Client: This site on an HMA2 domain-containing protein from Anaerobiospirillum mixes greasy side chains with amides, hydroxyls and charges, mostly on helices. How can a binder cover the nonpolar surface while satisfying the polar groups it takes away from water?

The target is: MSLLKSLIPAKTKANYIVSQVEVASLIPGRLRVICKALKTDADLRRQVEEQLQSVGAISSYKINDITGSVLIHYETEKVSKDKFLTELLLLAHEKLHKARA

The starting design, a 93-residue minibinder, is: QSIKKIIKILKKILKALKKLLKLIEQGKIEKAKSYAKSLYALFNSDEYKSFLSFIKIAISNSYHNGDVSGLKKFIREIIAEVKKKIKELKKQQ

Computed backbone of the complex, before any changes:
Amino acid sequence: MSLLKSLIPAKTKANYIVSQVEVASLIPGRLRVICKALKTDADLRRQVEEQLQSVGAISSYKINDITGSVLIHYETEKVSKDKFLTELLLLAHEKLHKARA
Amino acid sequence: QSIKKIIKILKKILKALKKLLKLIEQGKIEKAKSYAKSLYALFNSDEYKSFLSFIKIAISNSYHNGDVSGLKKFIREIIAEVKKKIKELKKQQ
């Protein structure tokens, strides 16, 4: 049922996710974030992998459990068709540039 | 008829989100995770599994960061959207 999708606005979900990670790098087709909880919580790593695997625009990912780094490769054309992913990348870009200011 | 069923489901979701928020405010992390899982019975759908998995991830991550304020704000925003949808649908009855 798509009722749940309409209850979680894309911007609200994207804002929350970006607020919870450090953005280490972003170039077209490639995003790297840091989530420290992934260093110590194996169940969380598994749950995050399941979420990443459900995203059709993601072509590959790698979680480094020593650093908490998540490297994500994505297909830019598929992202452009997804409001949530478009908003997420916009916010990640803004956060990355703010951190360098 | 169909609108009445949707409103009933939304009211159940609203009650569930308010209880989840209360558990998080009380610092009851394991109970919040367990309660989030019990919500599967509301929909029996793969979309609900994805939502539940995201909520469980959010709870675990907030605990590790030592800051649940962002999670509480997120849940409050979803609660507000559910309330707004219920109002909108009641106008259509």

Consultant: We can compare each variant with the best design so far, called the reference. All structures and binding outcomes here are computed predictions; none is measured.

Client: In binder helix 4, F74 lies against target I8, T12 and Y16. What happens with F to L at position 74?

Consultant: It is predicted to improve binding greatly, and this variant becomes the reference. L74 keeps only target Y16, but binder F51 gains target L7, binder F54 gains target I8, and binder S53 hydrogen-bonds to target Q51. A smaller hydrophobic side chain may let neighbouring helix 3 settle closer.

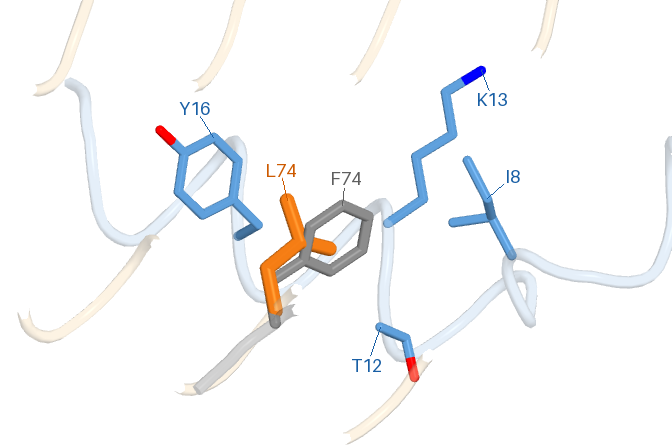
F to L at position 74, with the old side chain gray, the new one orange, and target I8, T12, K13 and Y16 blue. Here and below, any dashes link polar atoms that lie close in one sampled model; only those that persist from model to model count as bonds in the text.

Client: What about I to R at position 6 with H to K at position 64? Binder I6 grazes target L3, and H64 rests on target A37 and D41.

Consultant: The pair is predicted to impair binding severely. R6 still grazes target L3, while K64 keeps both partners and adds target T40. Charge beside a leucine or loss of the histidine ring could be costly, but the contacts don't settle it.

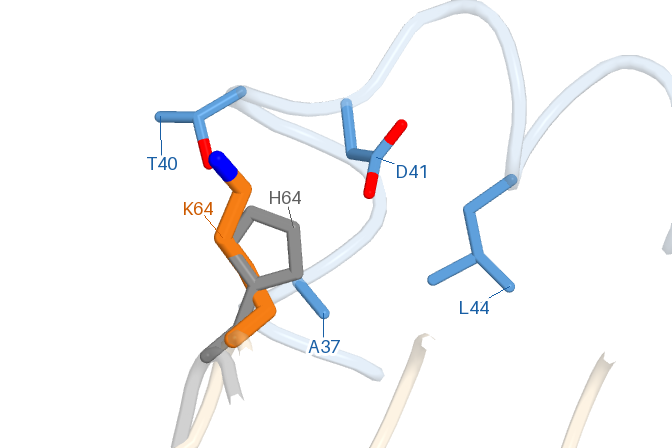
H to K at position 64, with target A37, T40, D41 and L44.

Client: Binder E47 hydrogen-bonds to target S2 and touches L4, while binder S62 hydrogen-bonds to target Y16. How do E to M at position 47 and S to G at position 62 fare?

Consultant: Together they are predicted to impair binding greatly. M47 meets target M1 and L4, and G62 only skims target Y16 and Q20. Losing both hydrogen bonds may outweigh the new ones from binder N65 and D67 to target Q20, though neither substitution is isolated.

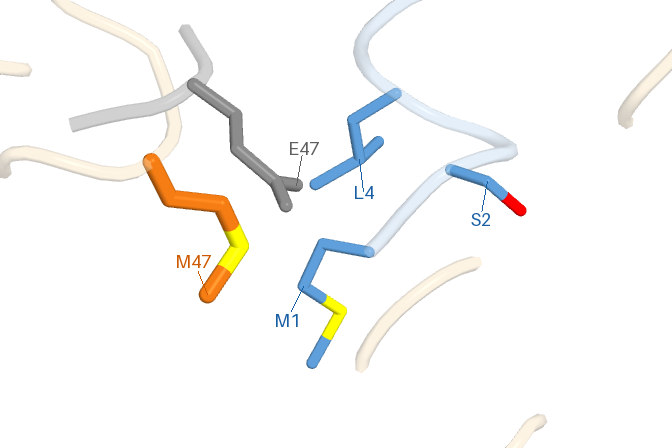
E to M at position 47, with target M1, S2 and L4.

Client: Take N to L at position 61 with K to N at position 85. N61 hydrogen-bonds to target Q20, and K85 brushes target S6 and L7.

Consultant: This variant is predicted to improve binding, so both substitutions enter the reference. L61 lies against target Q20, and N85 against target L7. Binder K33 gains a salt bridge to target D41, binder S60 reaches target L44, and binder N65 bonds to the backbone of target Q20, although binder S62 loses its bond to target Y16. Leucine may cover the glutamine's carbon chain while a neighbour supplies hydrogen bonding, but the credit belongs to the pair.

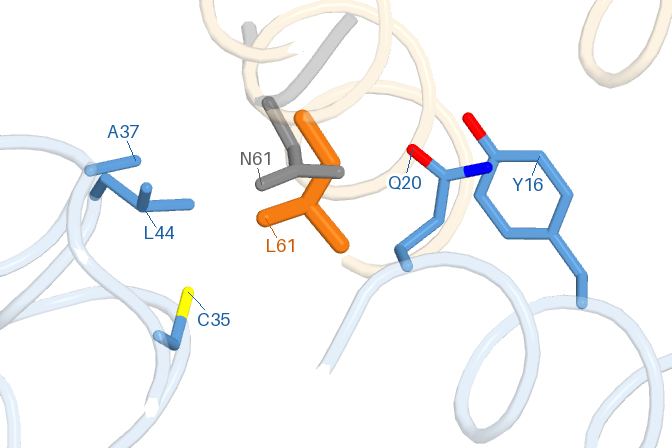
N to L at position 61, with target Y16, Q20, C35, A37 and L44.

Client: Binder E47 now touches target S2 and L4, and L74 touches target Y16. What of E to D at position 47 plus L to I at position 74?

Consultant: The combination is predicted to impair binding. D47 retains only target L4. I74 touches target T12 as well as Y16, while binder E77 loses its hydrogen bond to that threonine. Shorter reach or altered branching could be responsible.

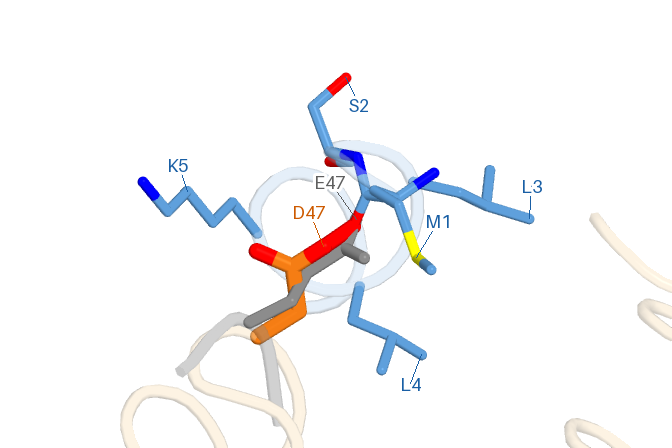
E to D at position 47, with target M1 through K5.

Client: And S to N at position 62 alone? The serine sits at the fringe of target Y16 and Q20.

Consultant: That is predicted to impair binding. N62 makes the same faint contacts, so they offer no explanation. There may be little room for a larger side chain.

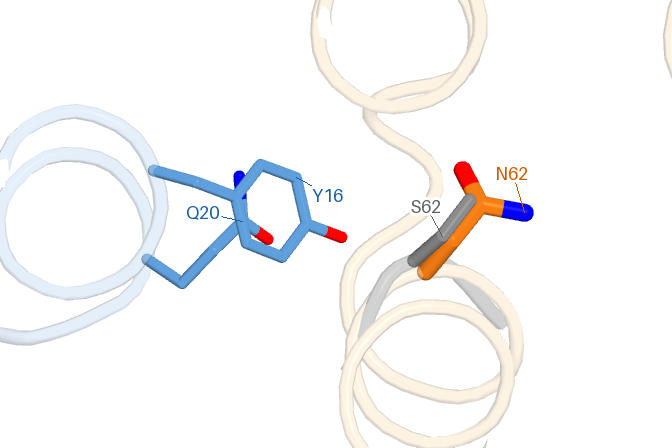
S to N at position 62, with target Y16 and Q20.

Client: What does L to N at position 74 do, where leucine leans on target Y16?

Consultant: It is predicted to impair binding sharply. N74 still meets the tyrosine, but binder E77 loses target T12 and binder I57 loses target V48, despite some gains elsewhere. An amide is probably a poor replacement for hydrocarbon against this ring, since taking it out of water costs energy.

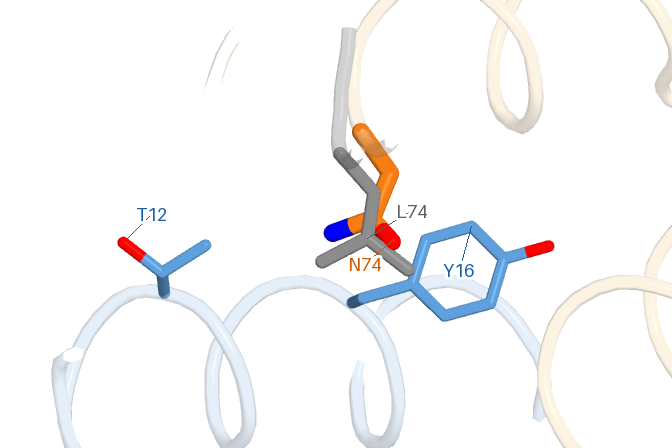
L to N at position 74, with target T12 and Y16.

Client: Consider K to Q at position 49 with S to G at position 62. K49 has no stable target partner, and S62 skims target Y16 and Q20.

Consultant: Predicted binding is about the same, and the reference stays. Q49 remains free, the G62 backbone hydrogen-bonds to target Y16, and binder K33 loses its salt bridge. The serine side chain seems dispensable in this reference, where it no longer bonds to the tyrosine.

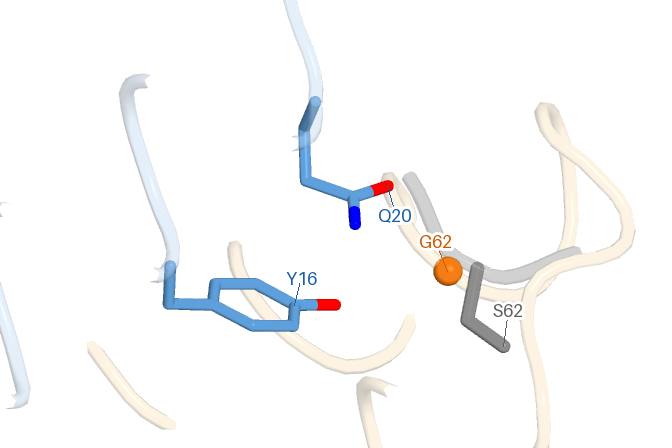
S to G at position 62, with target Y16 and Q20.

Client: Binder K56 touches target Q47, and N65 hydrogen-bonds to target Q20. What follows from K to Q at position 56 and N to Y at position 65?

Consultant: Little change in binding is predicted. Q56 hydrogen-bonds to target Q47, while Y65 covers target Q20 and C35 and bonds to the target backbone at K36 and A37. Binder K37 gains a salt bridge to target D43, but binder S53 and S60 lose contacts, so gains and losses may cancel.

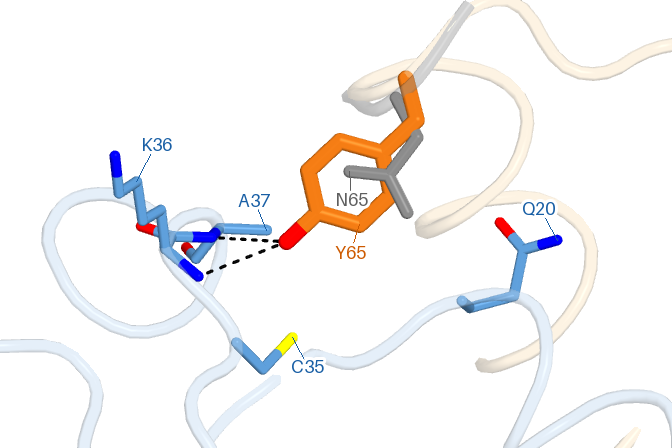
N to Y at position 65, with target Q20, C35, K36 and A37.

Client: How about E to K at position 25, a helix 1 residue with no lasting target contact?

Consultant: Binding is predicted to hold steady. K25 finds no partner either, so the charge reversal is probably too remote to matter.

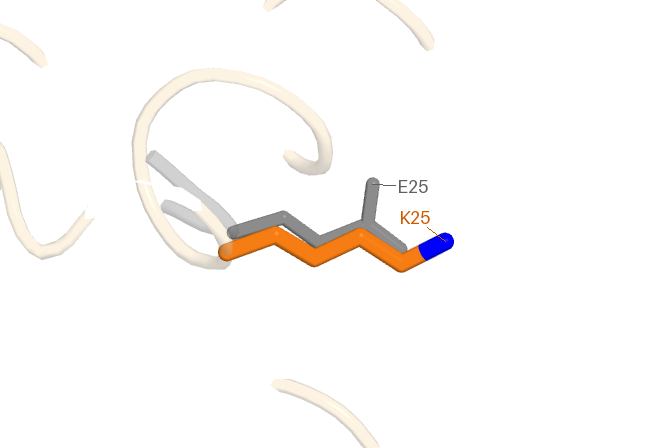
E to K at position 25, with no target residue near enough to draw.

Client: Binder Y48 rests on target L4. What about Y to L at position 48?

Consultant: The prediction is essentially unchanged binding. L48 only brushes target L7, which binder V82 no longer contacts, while binder I6 picks up target L4. That may compensate for the missing ring.

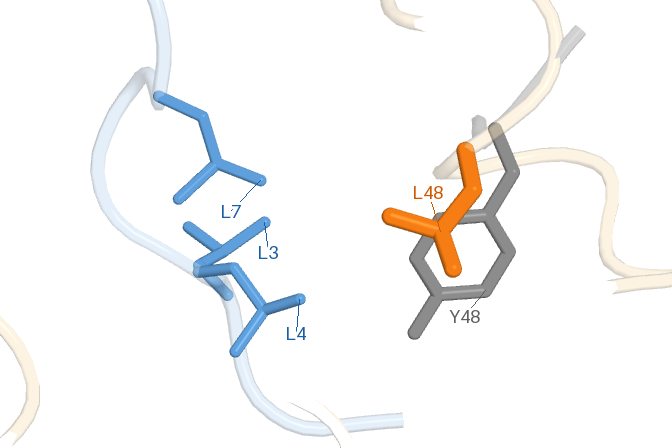
Y to L at position 48, with target L3, L4 and L7.

Client: And D to E at position 46, where the aspartate has no consistent contact with the target?

Consultant: This is neutral for predicted binding. E46 keeps the charge and also stays unengaged, so its extra length presumably changes little.

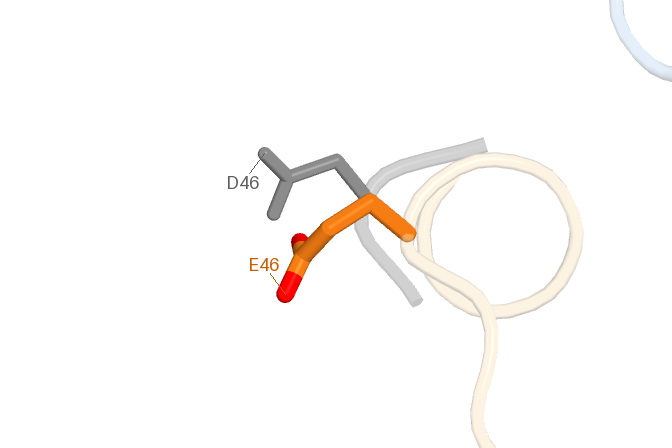
D to E at position 46, with no target residue near enough to draw.

Client: What if N to Q at position 65 accompanies L to Q at position 74? N65 bonds to the backbone and side chain of target Q20, and L74 meets target Y16.

Consultant: They are predicted to impair binding greatly. Q65 keeps only the backbone bond, Q74 stays against the tyrosine, and binder K33, S53 and D67 lose polar links. This fits a penalty for an amide at position 74, though position 65 may contribute.

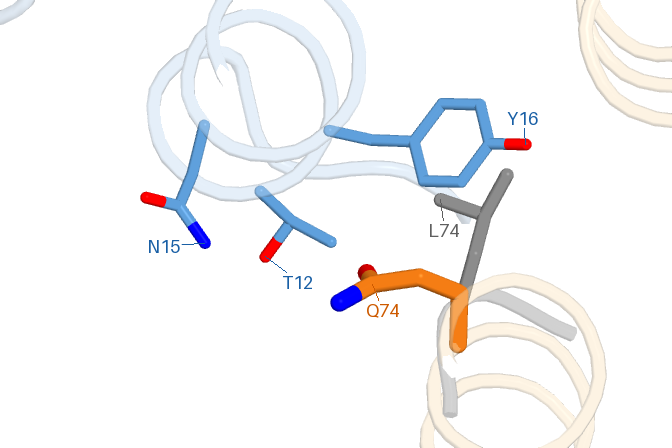
L to Q at position 74, with target T12, N15 and Y16.

Client: Binder F54 nestles among target I8, K13 and I17, and E81 lies along target L7 and P9. How do F to G at position 54 and E to H at position 81 compare?

Consultant: A large impairment of binding is predicted. G54 merely grazes target Q51. H81 keeps both partners and adds a hydrogen bond to the backbone of target S6. Removing the ring likely leaves a cavity, and glycine tends to destabilize helices, but the substitutions aren't separated.

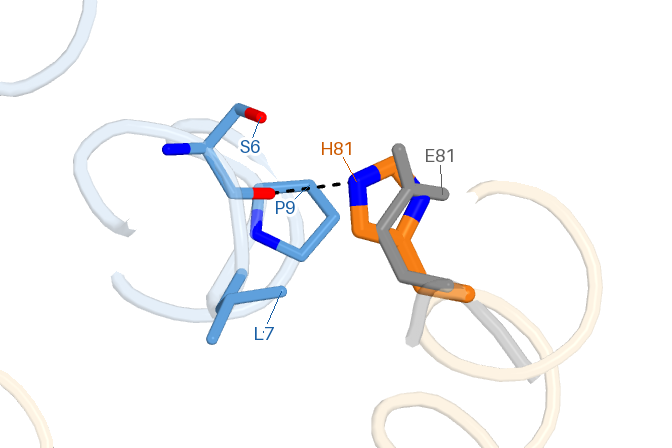
E to H at position 81, with target S6, L7 and P9.

Client: What about K to L at position 56, where lysine runs alongside target Q47?

Consultant: Modelled binding hardly moves. L56 touches that glutamine only lightly, and binder K37 gains a salt bridge to target D43. The position appears tolerant.

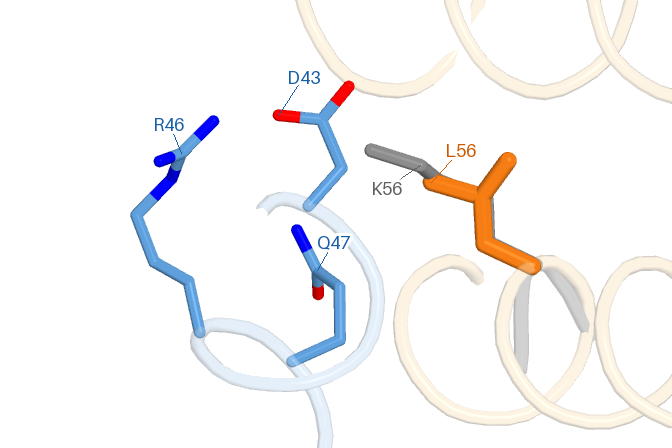
K to L at position 56, with target D43, R46 and Q47.

Client: Take L to S at position 74 with E to D at position 81. The leucine contacts target Y16, and the glutamate target L7 and P9.

Consultant: This pair is predicted to impair binding. S74 scarcely reaches target T12 and Y16, and D81 keeps only target P9, while other contacts shift both ways. Both side chains are shorter, so reduced nonpolar coverage is a plausible cause.

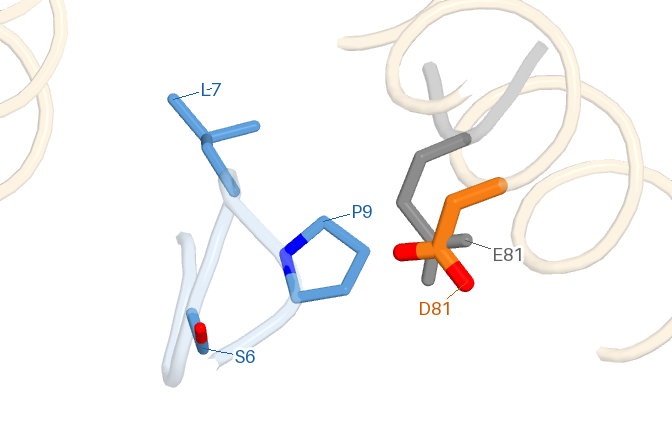
E to D at position 81, with target S6, L7 and P9.

Client: Binder V82 sits against target L7. What does V to S at position 82 do?

Consultant: It leaves predicted binding roughly level. S82 makes only a glancing contact there, and binder K33 loses its salt bridge, but binder I6 gains target L3 and binder S62 bonds to target Y16. Other binder residues also cover target L7, which may make the valine redundant.

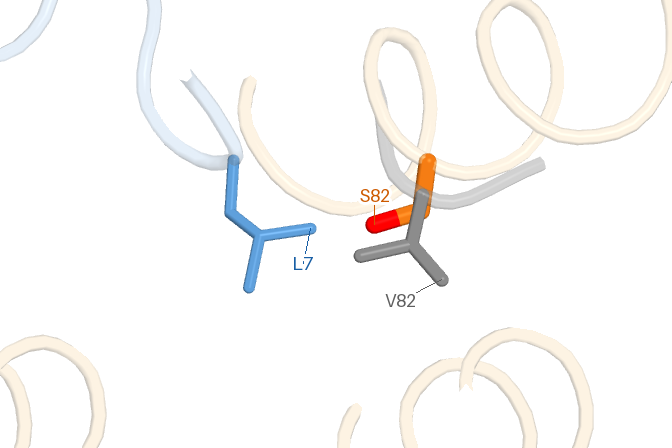
V to S at position 82, with target L7.

Client: How about I to A at position 6 with S to K at position 62? I6 lightly touches target L3, as S62 does target Y16 and Q20.

Consultant: The variant is predicted to impair binding severely. A6 loses contact and K62 stays marginal, while binder N65 and D67 each lose a hydrogen bond to target Q20. Lysine may crowd those neighbours, consistent with asparagine's result at position 62, but losing I6 could matter too.

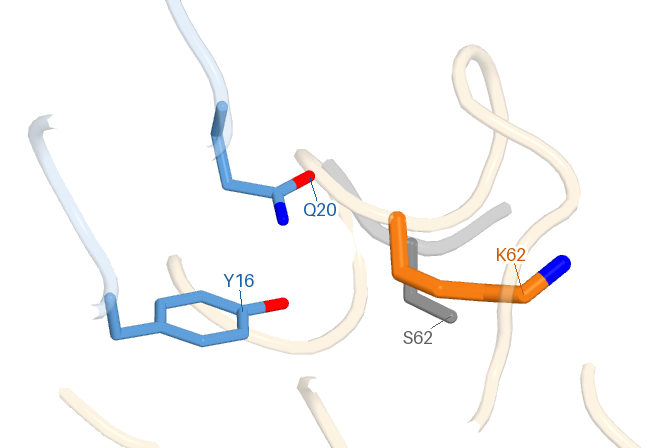
S to K at position 62, with target Y16 and Q20.

Client: Binder K56 touches target Q47, and I78 touches target I8. What of K to R at position 56 with I to E at position 78?

Consultant: Together they are predicted to impair binding greatly. R56 keeps its partner, but E78 leaves target I8 and hydrogen-bonds to target S6. Binder F51, F54 and S53 lose target L7, I8 and Q51, respectively. A carboxylate disrupting the hydrophobic cluster is the likelier cause, although it isn't isolated.

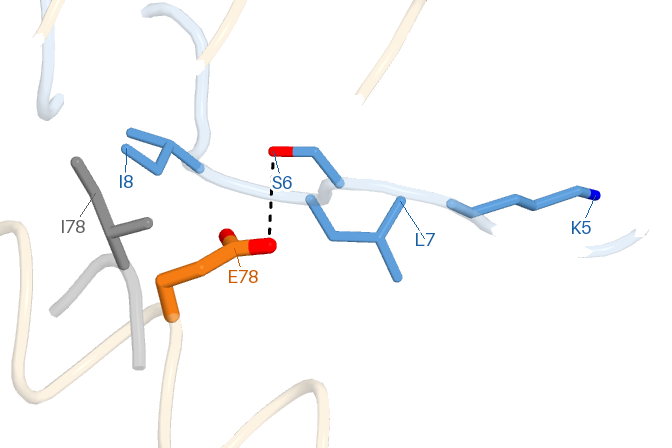
I to E at position 78, with target K5, S6, L7 and I8.

Client: Which design comes out best overall?

Consultant: The one carrying F to L at position 74, N to L at position 61 and K to N at position 85. These are predicted to improve binding greatly over the start, and the interface is modelled with confidence.

Its sequence is: QSIKKIIKILKKILKALKKLLKLIEQGKIEKAKSYAKSLYALFNSDEYKSFLSFIKIAISLSYHNGDVSGLKKLIREIIAEVKKNIKELKKQQ

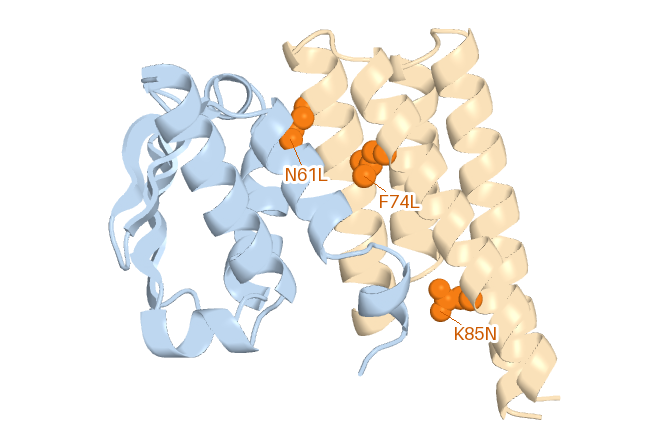
The whole final complex, with the target pale blue, the binder pale orange and side chains that differ from the start as orange spheres.

Client: So what does this target want from a binder?

Consultant: The predictions favor a hydrophobic face on helices 3 and 4. Binder F51, F54 and I78 surround target I8, and binder I57 lies against target L44 and V48, though none is varied alone. The clearest preference is at binder position 74, beside target Y16, where leucine does far better than bulky phenylalanine or polar asparagine.

They also favor binder L61 and N85 as a pair, against target Q20 and L7. Around the core, the best model has binder N65 and D67 bonding to target Q20, binder H64 to target D41, and binder E77 to target T12. Binder position 62 is best kept small, while positions 25, 46, 48, 49, 56 and 82 tolerate at least some change.

The predictions argue against polar residues at binder position 74 and, less directly, against charge at 78, glycine at 54, or replacing binder I6, E47 or H64. Extra hydrogen bonds alone don't ensure better predicted binding, particularly when nonpolar packing is lost along the way.